# Antibody interface variants against biotin carboxyl carrier protein

The target was the bacterial biotin carboxyl carrier protein of acetyl-CoA carboxylase.

Target sequence: MADLDRIRELLKSLENSSVEEMELEAEGLKLKVKFRRGSSPSLQVSQPQEVKEEKTEEGEEKNYYVVESPMVGTFYRAPSPGAEPFVKEGDFVEKGQVLCIIEALKVMNEIESEVSGIVRKILVENGQPVEYGQPLFYIEPK

Starting antibody Fv, numbered sequentially along each chain: VH: QVQLVQSGAEVKKPGASVKVSCKAFGYTFTDYLMHWVRQAPGQGLEWVGWINPGRGRTNYAQKFQGRVTMTRDTSISTAYMELSRLRSDDTAVYYCARLGSETLGFGIWGQGTMVTVSS VL: DIQMTQSPSSVSASVGDRVTIACRASESIRDYLNWYQQRPGKAPQLLIYAASTLQSGVPSRFSGSGSGTDFTLTINSLQPEDFATYYCQQFKGPTRTFGGGTKLEIK

All structures and binding outcomes described here were predicted by computer, and none was measured.

## The CDR3 loops, CDR-H2 and CDR-L1

The first candidate changed VH leucine 99 to tyrosine and VL proline 94 to tryptophan, which was predicted to make binding much weaker. In the starting design, these CDR3 residues lay against target Glu131 and Tyr132, respectively. Two large aromatic rings may have crowded that loop, but the candidate had no reliable pose in which to check this.

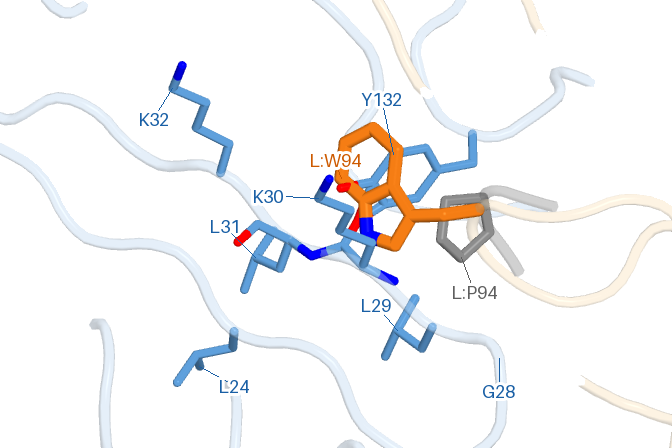
VL proline 94 to tryptophan is overlaid on the earlier pose near target Tyr132, with the old side chain gray, the new one orange and target residues blue. The close-ups each come from a single predicted structure, whose polar contacts are dashed; some don't hold up in repeat predictions, and the text doesn't count them.

Changing VH glycine 54 to phenylalanine weakened predicted binding. The glycine, in CDR-H2, had only grazed target Val66. The new complex could not be placed with confidence, so contacts offered no explanation.

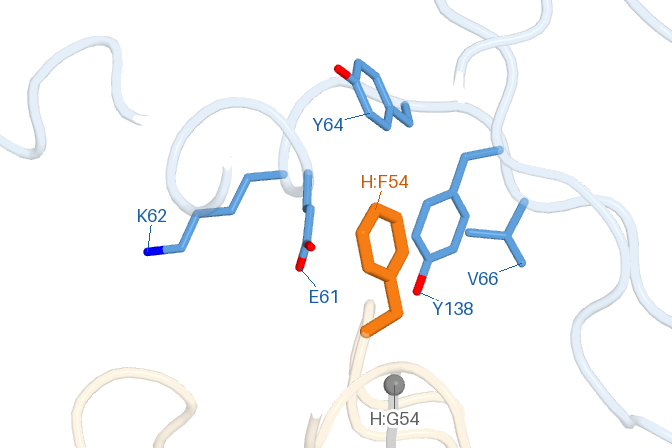
VH glycine 54 to phenylalanine is shown with target Tyr64, Val66 and Tyr138.

With VH asparagine 52 to leucine and VL arginine 30 to isoleucine, modelled binding was weaker than in the starting design. VH Asn52 had hydrogen-bonded to target Glu68, and VL Arg30, in CDR-L1, had rested against target Leu105. A leucine side chain cannot supply that hydrogen bond, although the uncertain pose and paired replacements left the cause open.

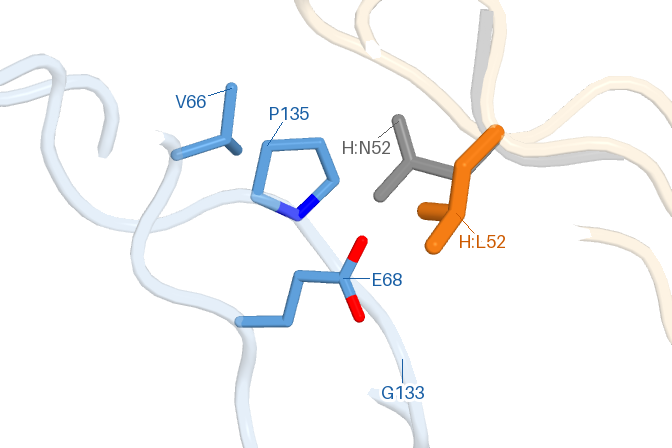
VH asparagine 52 to leucine is overlaid on the earlier pose near target Glu68 and Pro135.

Changing VH leucine 99 to isoleucine and VL proline 94 to leucine was expected to make binding weaker. No dependable structure showed whether their packing against target Glu131 and Tyr132 survived.

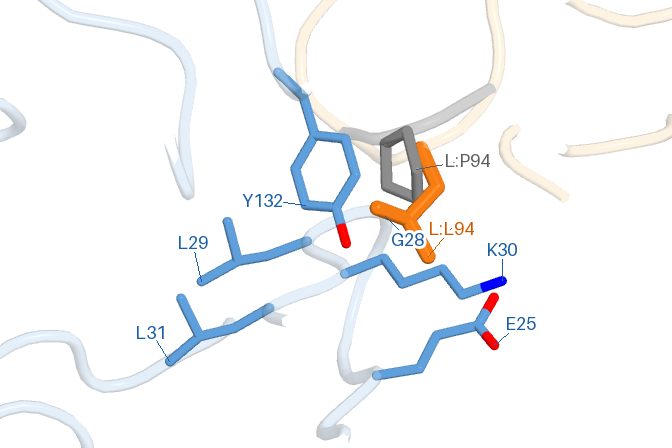
VL proline 94 to leucine is overlaid on the earlier pose near target Leu31 and Tyr132.

On its own, VL proline 94 to leucine greatly weakened computed binding, again without a settled pose. Proline restricts the backbone and may have held CDR-L3 in a shape that fitted target Tyr132. The milder loss in the preceding candidate suggested that VH Ile99 had, if anything, softened the damage.

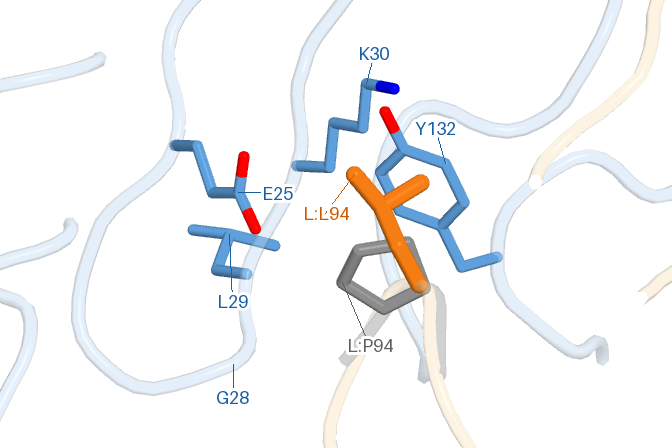
VL proline 94 to leucine is overlaid on the earlier pose near target Leu29 and Tyr132.

In the candidate with VH asparagine 52 to histidine and VL tyrosine 32 to methionine, predicted binding was weaker than in the starting design. The original residues had provided a hydrogen bond to target Glu68 and an aromatic surface against target Val72. Either could have suffered, but the pose was too uncertain to tell.

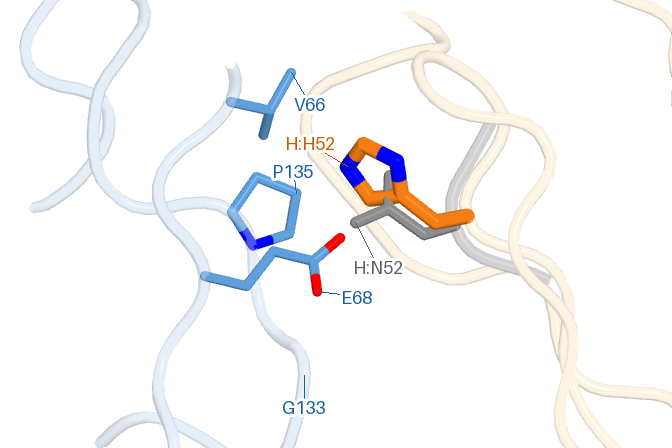
VH asparagine 52 to histidine is overlaid on the earlier pose near target Glu68 and Pro135.

## CDR-H2 and the CDR1 loops

Changing VH glycine 54 to phenylalanine and VH arginine 55 to asparagine was predicted to make binding stronger, and this became the best design so far. In a shifted pose, Phe54 lay against target Gly59, Tyr64, Val66 and Tyr138, a largely hydrophobic patch suited to an aromatic ring. Asn55 only brushed target Val66 and Glu68, whereas arginine had packed against Val66. Elsewhere, VH Leu104 gained contact with target Glu131, and VH Leu33 lost target Gly133. Since Phe54 alone had been unfavorable, its smaller neighbor may have let the ring settle in this background.

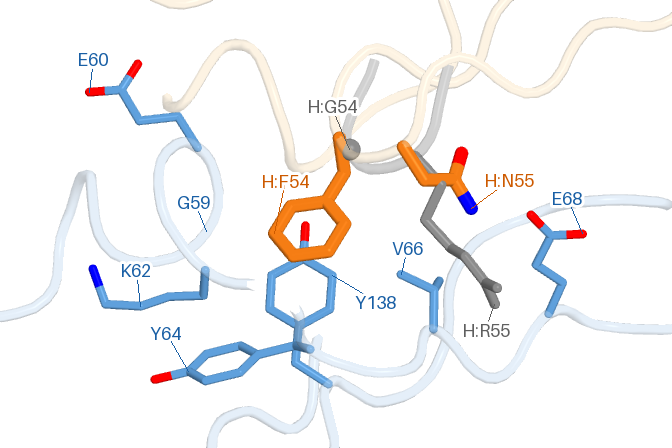
VH glycine 54 to phenylalanine and arginine 55 to asparagine are shown near target Tyr64, Val66 and Tyr138, with the old binder overlaid on the new pose.

Returning VH asparagine 55 to arginine while changing VL arginine 30 to serine strengthened modelled binding further, and both were carried forward. The contacts did not explain the gain. As the pose shifted, Arg55 only skimmed target Lys52, Asn63, Tyr64 and Val66, Ser30 kept little of the contact with target Leu105, and VH Asp31 lost its hydrogen bond to target Tyr138. However, this candidate differed from the unfavorable Phe54-only candidate solely at VL position 30, which pointed to a benefit from serine in this background.

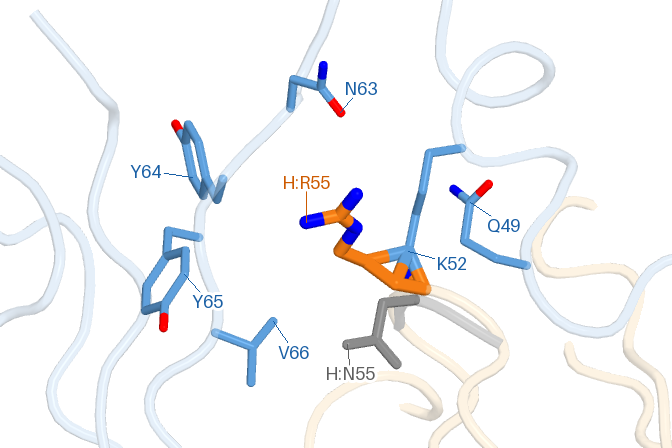
VH asparagine 55 to arginine is shown near target Lys52, Asn63, Tyr64 and Val66, with the old binder overlaid on the new pose.

With VH arginine 55 to serine and VL aspartate 31 to asparagine, computed binding was much weaker than in the best design so far. Ser55 only grazed target Val66 and Glu68, and VL position 31 made no lasting contact before or after. The shifted pose even restored contacts from VH Leu33 to target Gly133 and from VH Asn52 to target Glu68, leaving the large loss unexplained.

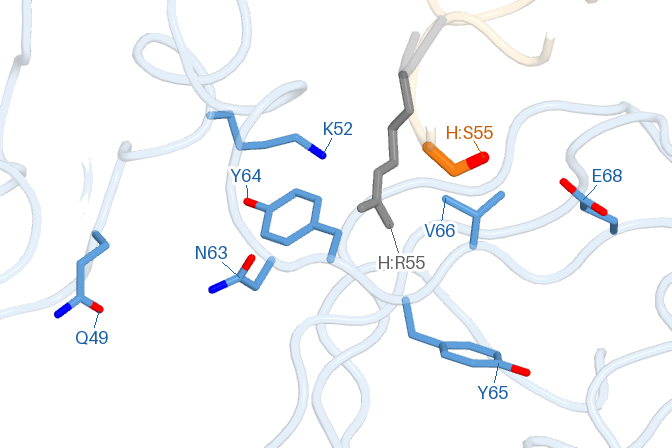
VH arginine 55 to serine is shown with target Tyr64, Val66 and Glu68.

Changing VH aspartate 31 to serine and VH asparagine 52 to histidine was expected to make binding weaker. Asp31, in CDR-H1, had formed a salt bridge with target Lys121 and leaned on Leu123. In a different pose, Ser31 hydrogen-bonded to the backbone of target Leu123 and, through its own backbone, to Gln128 and Gln134. His52 packed against target Pro135, which asparagine had only brushed. The new contacts may not have repaid the lost charge pair, though neither replacement was tested alone.

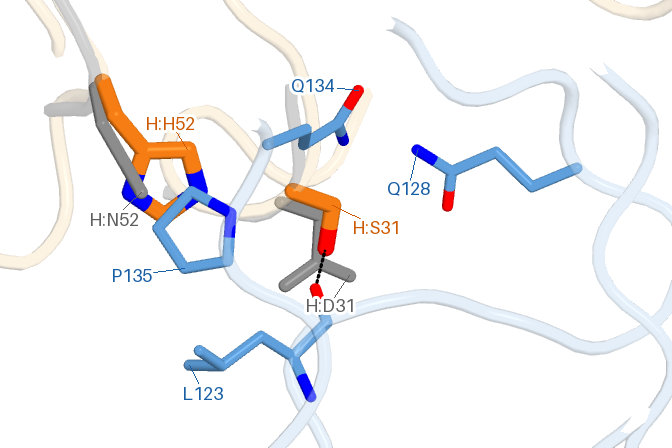
VH aspartate 31 to serine and asparagine 52 to histidine are shown near target Leu123, Gln128, Gln134 and Pro135, with the old binder overlaid on the new pose.

Together, VH glycine 56 to isoleucine and VH arginine 57 to asparagine greatly weakened predicted binding. Arg57 had lain along target Glu68 and formed a salt bridge with it, whereas the shifted pose offered neutral hydrogen bonds from VH Asn57 and Asn52. Ile56 lost glycine's faint contact with target Lys52. Either the missing charge or a bulky residue straining the loop could have been responsible.

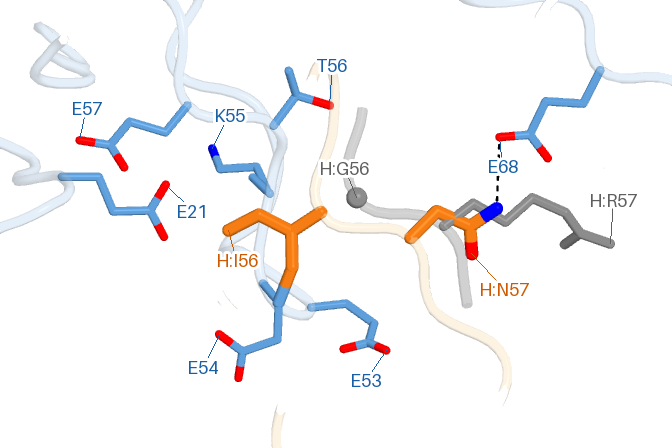
VH glycine 56 to isoleucine and arginine 57 to asparagine are shown with target Glu68 and residues Glu53 to Glu57.

## CDR-H3 and the surrounding loops

In the candidate with VH glutamate 102 to aspartate and VL phenylalanine 91 to tyrosine, modelled binding was stronger than in the best design so far, and both replacements were kept. Glu102 had sat near the like charge of target Glu125. The shorter Asp102 instead lightly touched target Gln128 and Pro129, plausibly easing repulsion, while Tyr91 kept a ring against target Val72. The pose shifted, adding hydrogen bonds from VH Asp31 to target Tyr138 and from VH Arg55 to the backbone of target Tyr64. Neither replacement could be credited separately.

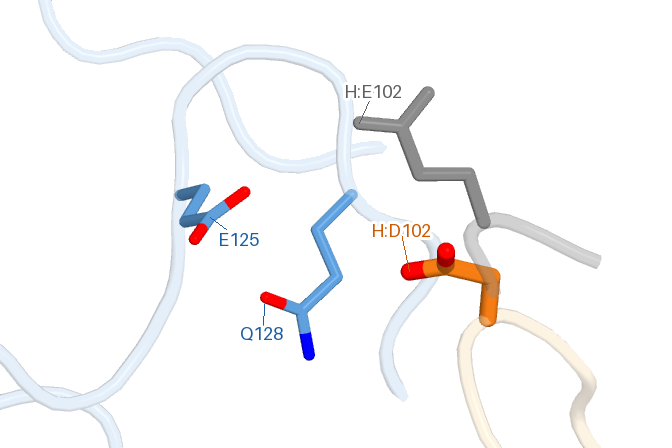
VH glutamate 102 to aspartate is shown with target Glu125 and Gln128.

Changing VH leucine 99 to arginine was predicted to make binding weaker. Arginine formed no salt bridge with target Glu131, where leucine had packed, and instead hydrogen-bonded to target Gln134 and the Pro129 backbone. Although the shifted pose added contacts elsewhere, the result suggested that a compact, nonpolar side chain fitted better here than a long, charged one.

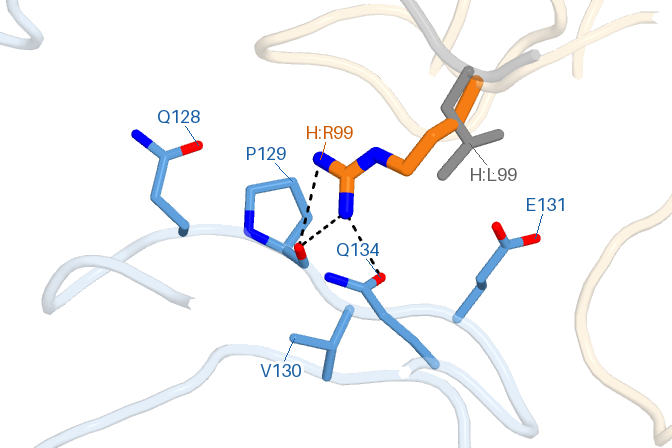
VH leucine 99 to arginine is shown near target Pro129, Glu131 and Gln134, with the old binder overlaid on the new pose.

Combining VH threonine 28 to lysine with VH leucine 99 to tyrosine greatly weakened computed binding and left no reliable pose. Thr28 had made no steady contact, whereas Leu99 had met target Glu131. Both Tyr99 candidates thus fared very poorly, consistent with crowding, though each carried a second replacement.

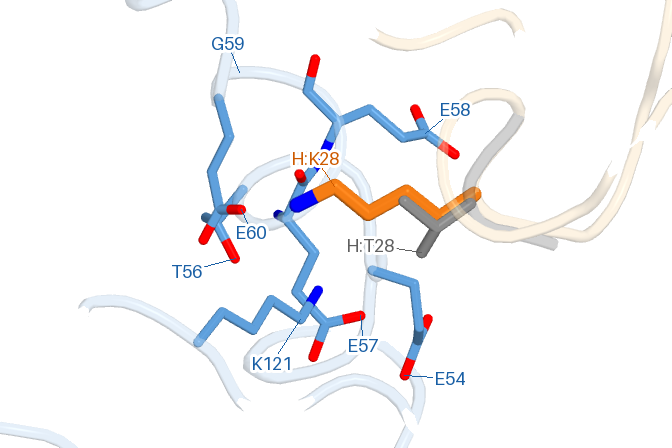
VH threonine 28 to lysine is overlaid on the earlier pose near target Glu58, Glu60 and Lys121.

## CDR-H2 and CDR-L3

With VH asparagine 52 to glutamine, predicted binding was stronger than in the best design so far, and the replacement was retained. Asn52 had by then only grazed target Val66, Glu68 and Pro135. Glutamine hydrogen-bonded to Glu68 and packed against both it and Pro135, probably because an extra methylene gave the same amide group more reach. VH Leu33 and Arg55 also regained packing against target Gly133 and Val66, respectively.

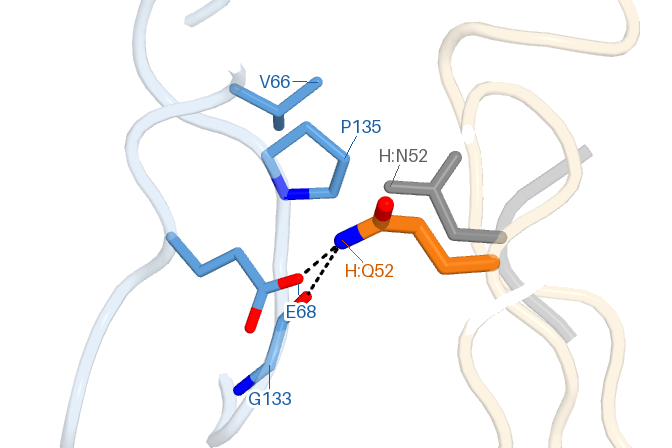
VH asparagine 52 to glutamine is shown with target Val66, Glu68 and Pro135.

Changing VH arginine 55 to lysine and VL tyrosine 91 to lysine was expected to make binding much weaker. Lys55 preserved arginine's contacts with target Tyr64 and Val66. Lys91 left target Val72 for a salt bridge with Glu131, and in the shifted pose VH Gln52 no longer packed against target Glu68. Losing the aromatic contact seemed the likelier cause, but it was not isolated.

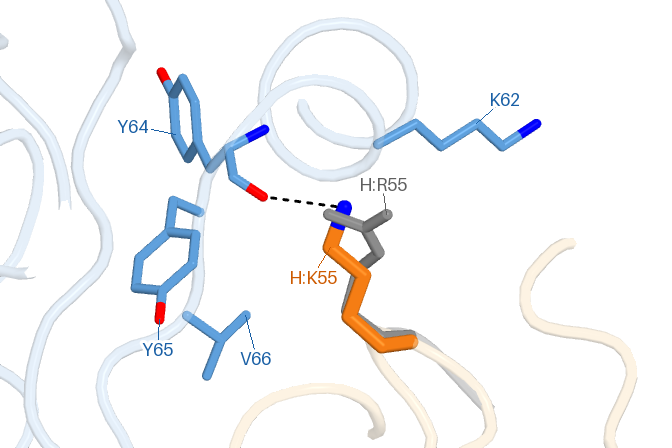
VH arginine 55 to lysine is shown with target Tyr64 and Val66.

## The interface as a whole

The best design overall differed from the start by VH Gln52, Phe54 and Asp102 and VL Ser30 and Tyr91, and was predicted to bind far more strongly.

Final sequence: VH: QVQLVQSGAEVKKPGASVKVSCKAFGYTFTDYLMHWVRQAPGQGLEWVGWIQPFRGRTNYAQKFQGRVTMTRDTSISTAYMELSRLRSDDTAVYYCARLGSDTLGFGIWGQGTMVTVSS VL: DIQMTQSPSSVSASVGDRVTIACRASESISDYLNWYQQRPGKAPQLLIYAASTLQSGVPSRFSGSGSGTDFTLTINSLQPEDFATYYCQQYKGPTRTFGGGTKLEIK

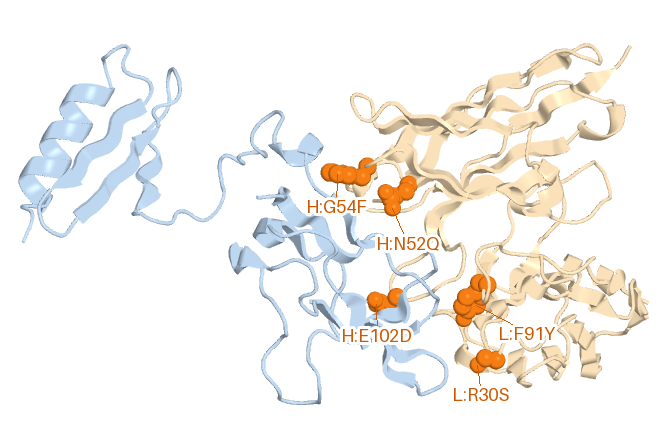
The final complex is shown with the target pale blue, the binder pale orange and side chains that differ from the start as orange spheres.

The predictions favored a binder that enclosed target Pro129 to Pro135 with nonpolar side chains (VH Leu33, Trp50, Leu99 and Leu104, and VL Pro94), while VH His35 and VL Arg96 gave target Glu131 polar partners. Target Glu68 was best served by a long amide at VH 52 and arginine at VH 57, and target Lys121 by aspartate at VH 31. Aromatic rings at VL 32 and 91 covered target Val72. Another at VH 54 met target Tyr64, Val66 and Tyr138, but was favored only alongside other replacements. Shorter side chains at VH 102 and VL 30 also accompanied predicted gains.

The predictions argued most directly against leucine at VL 94 and arginine at VH 99. Paired replacements also cautioned against tyrosine at VH 99, tryptophan at VL 94, removing the salt bridges of VH Asp31 or Arg57, and giving up either ring on target Val72.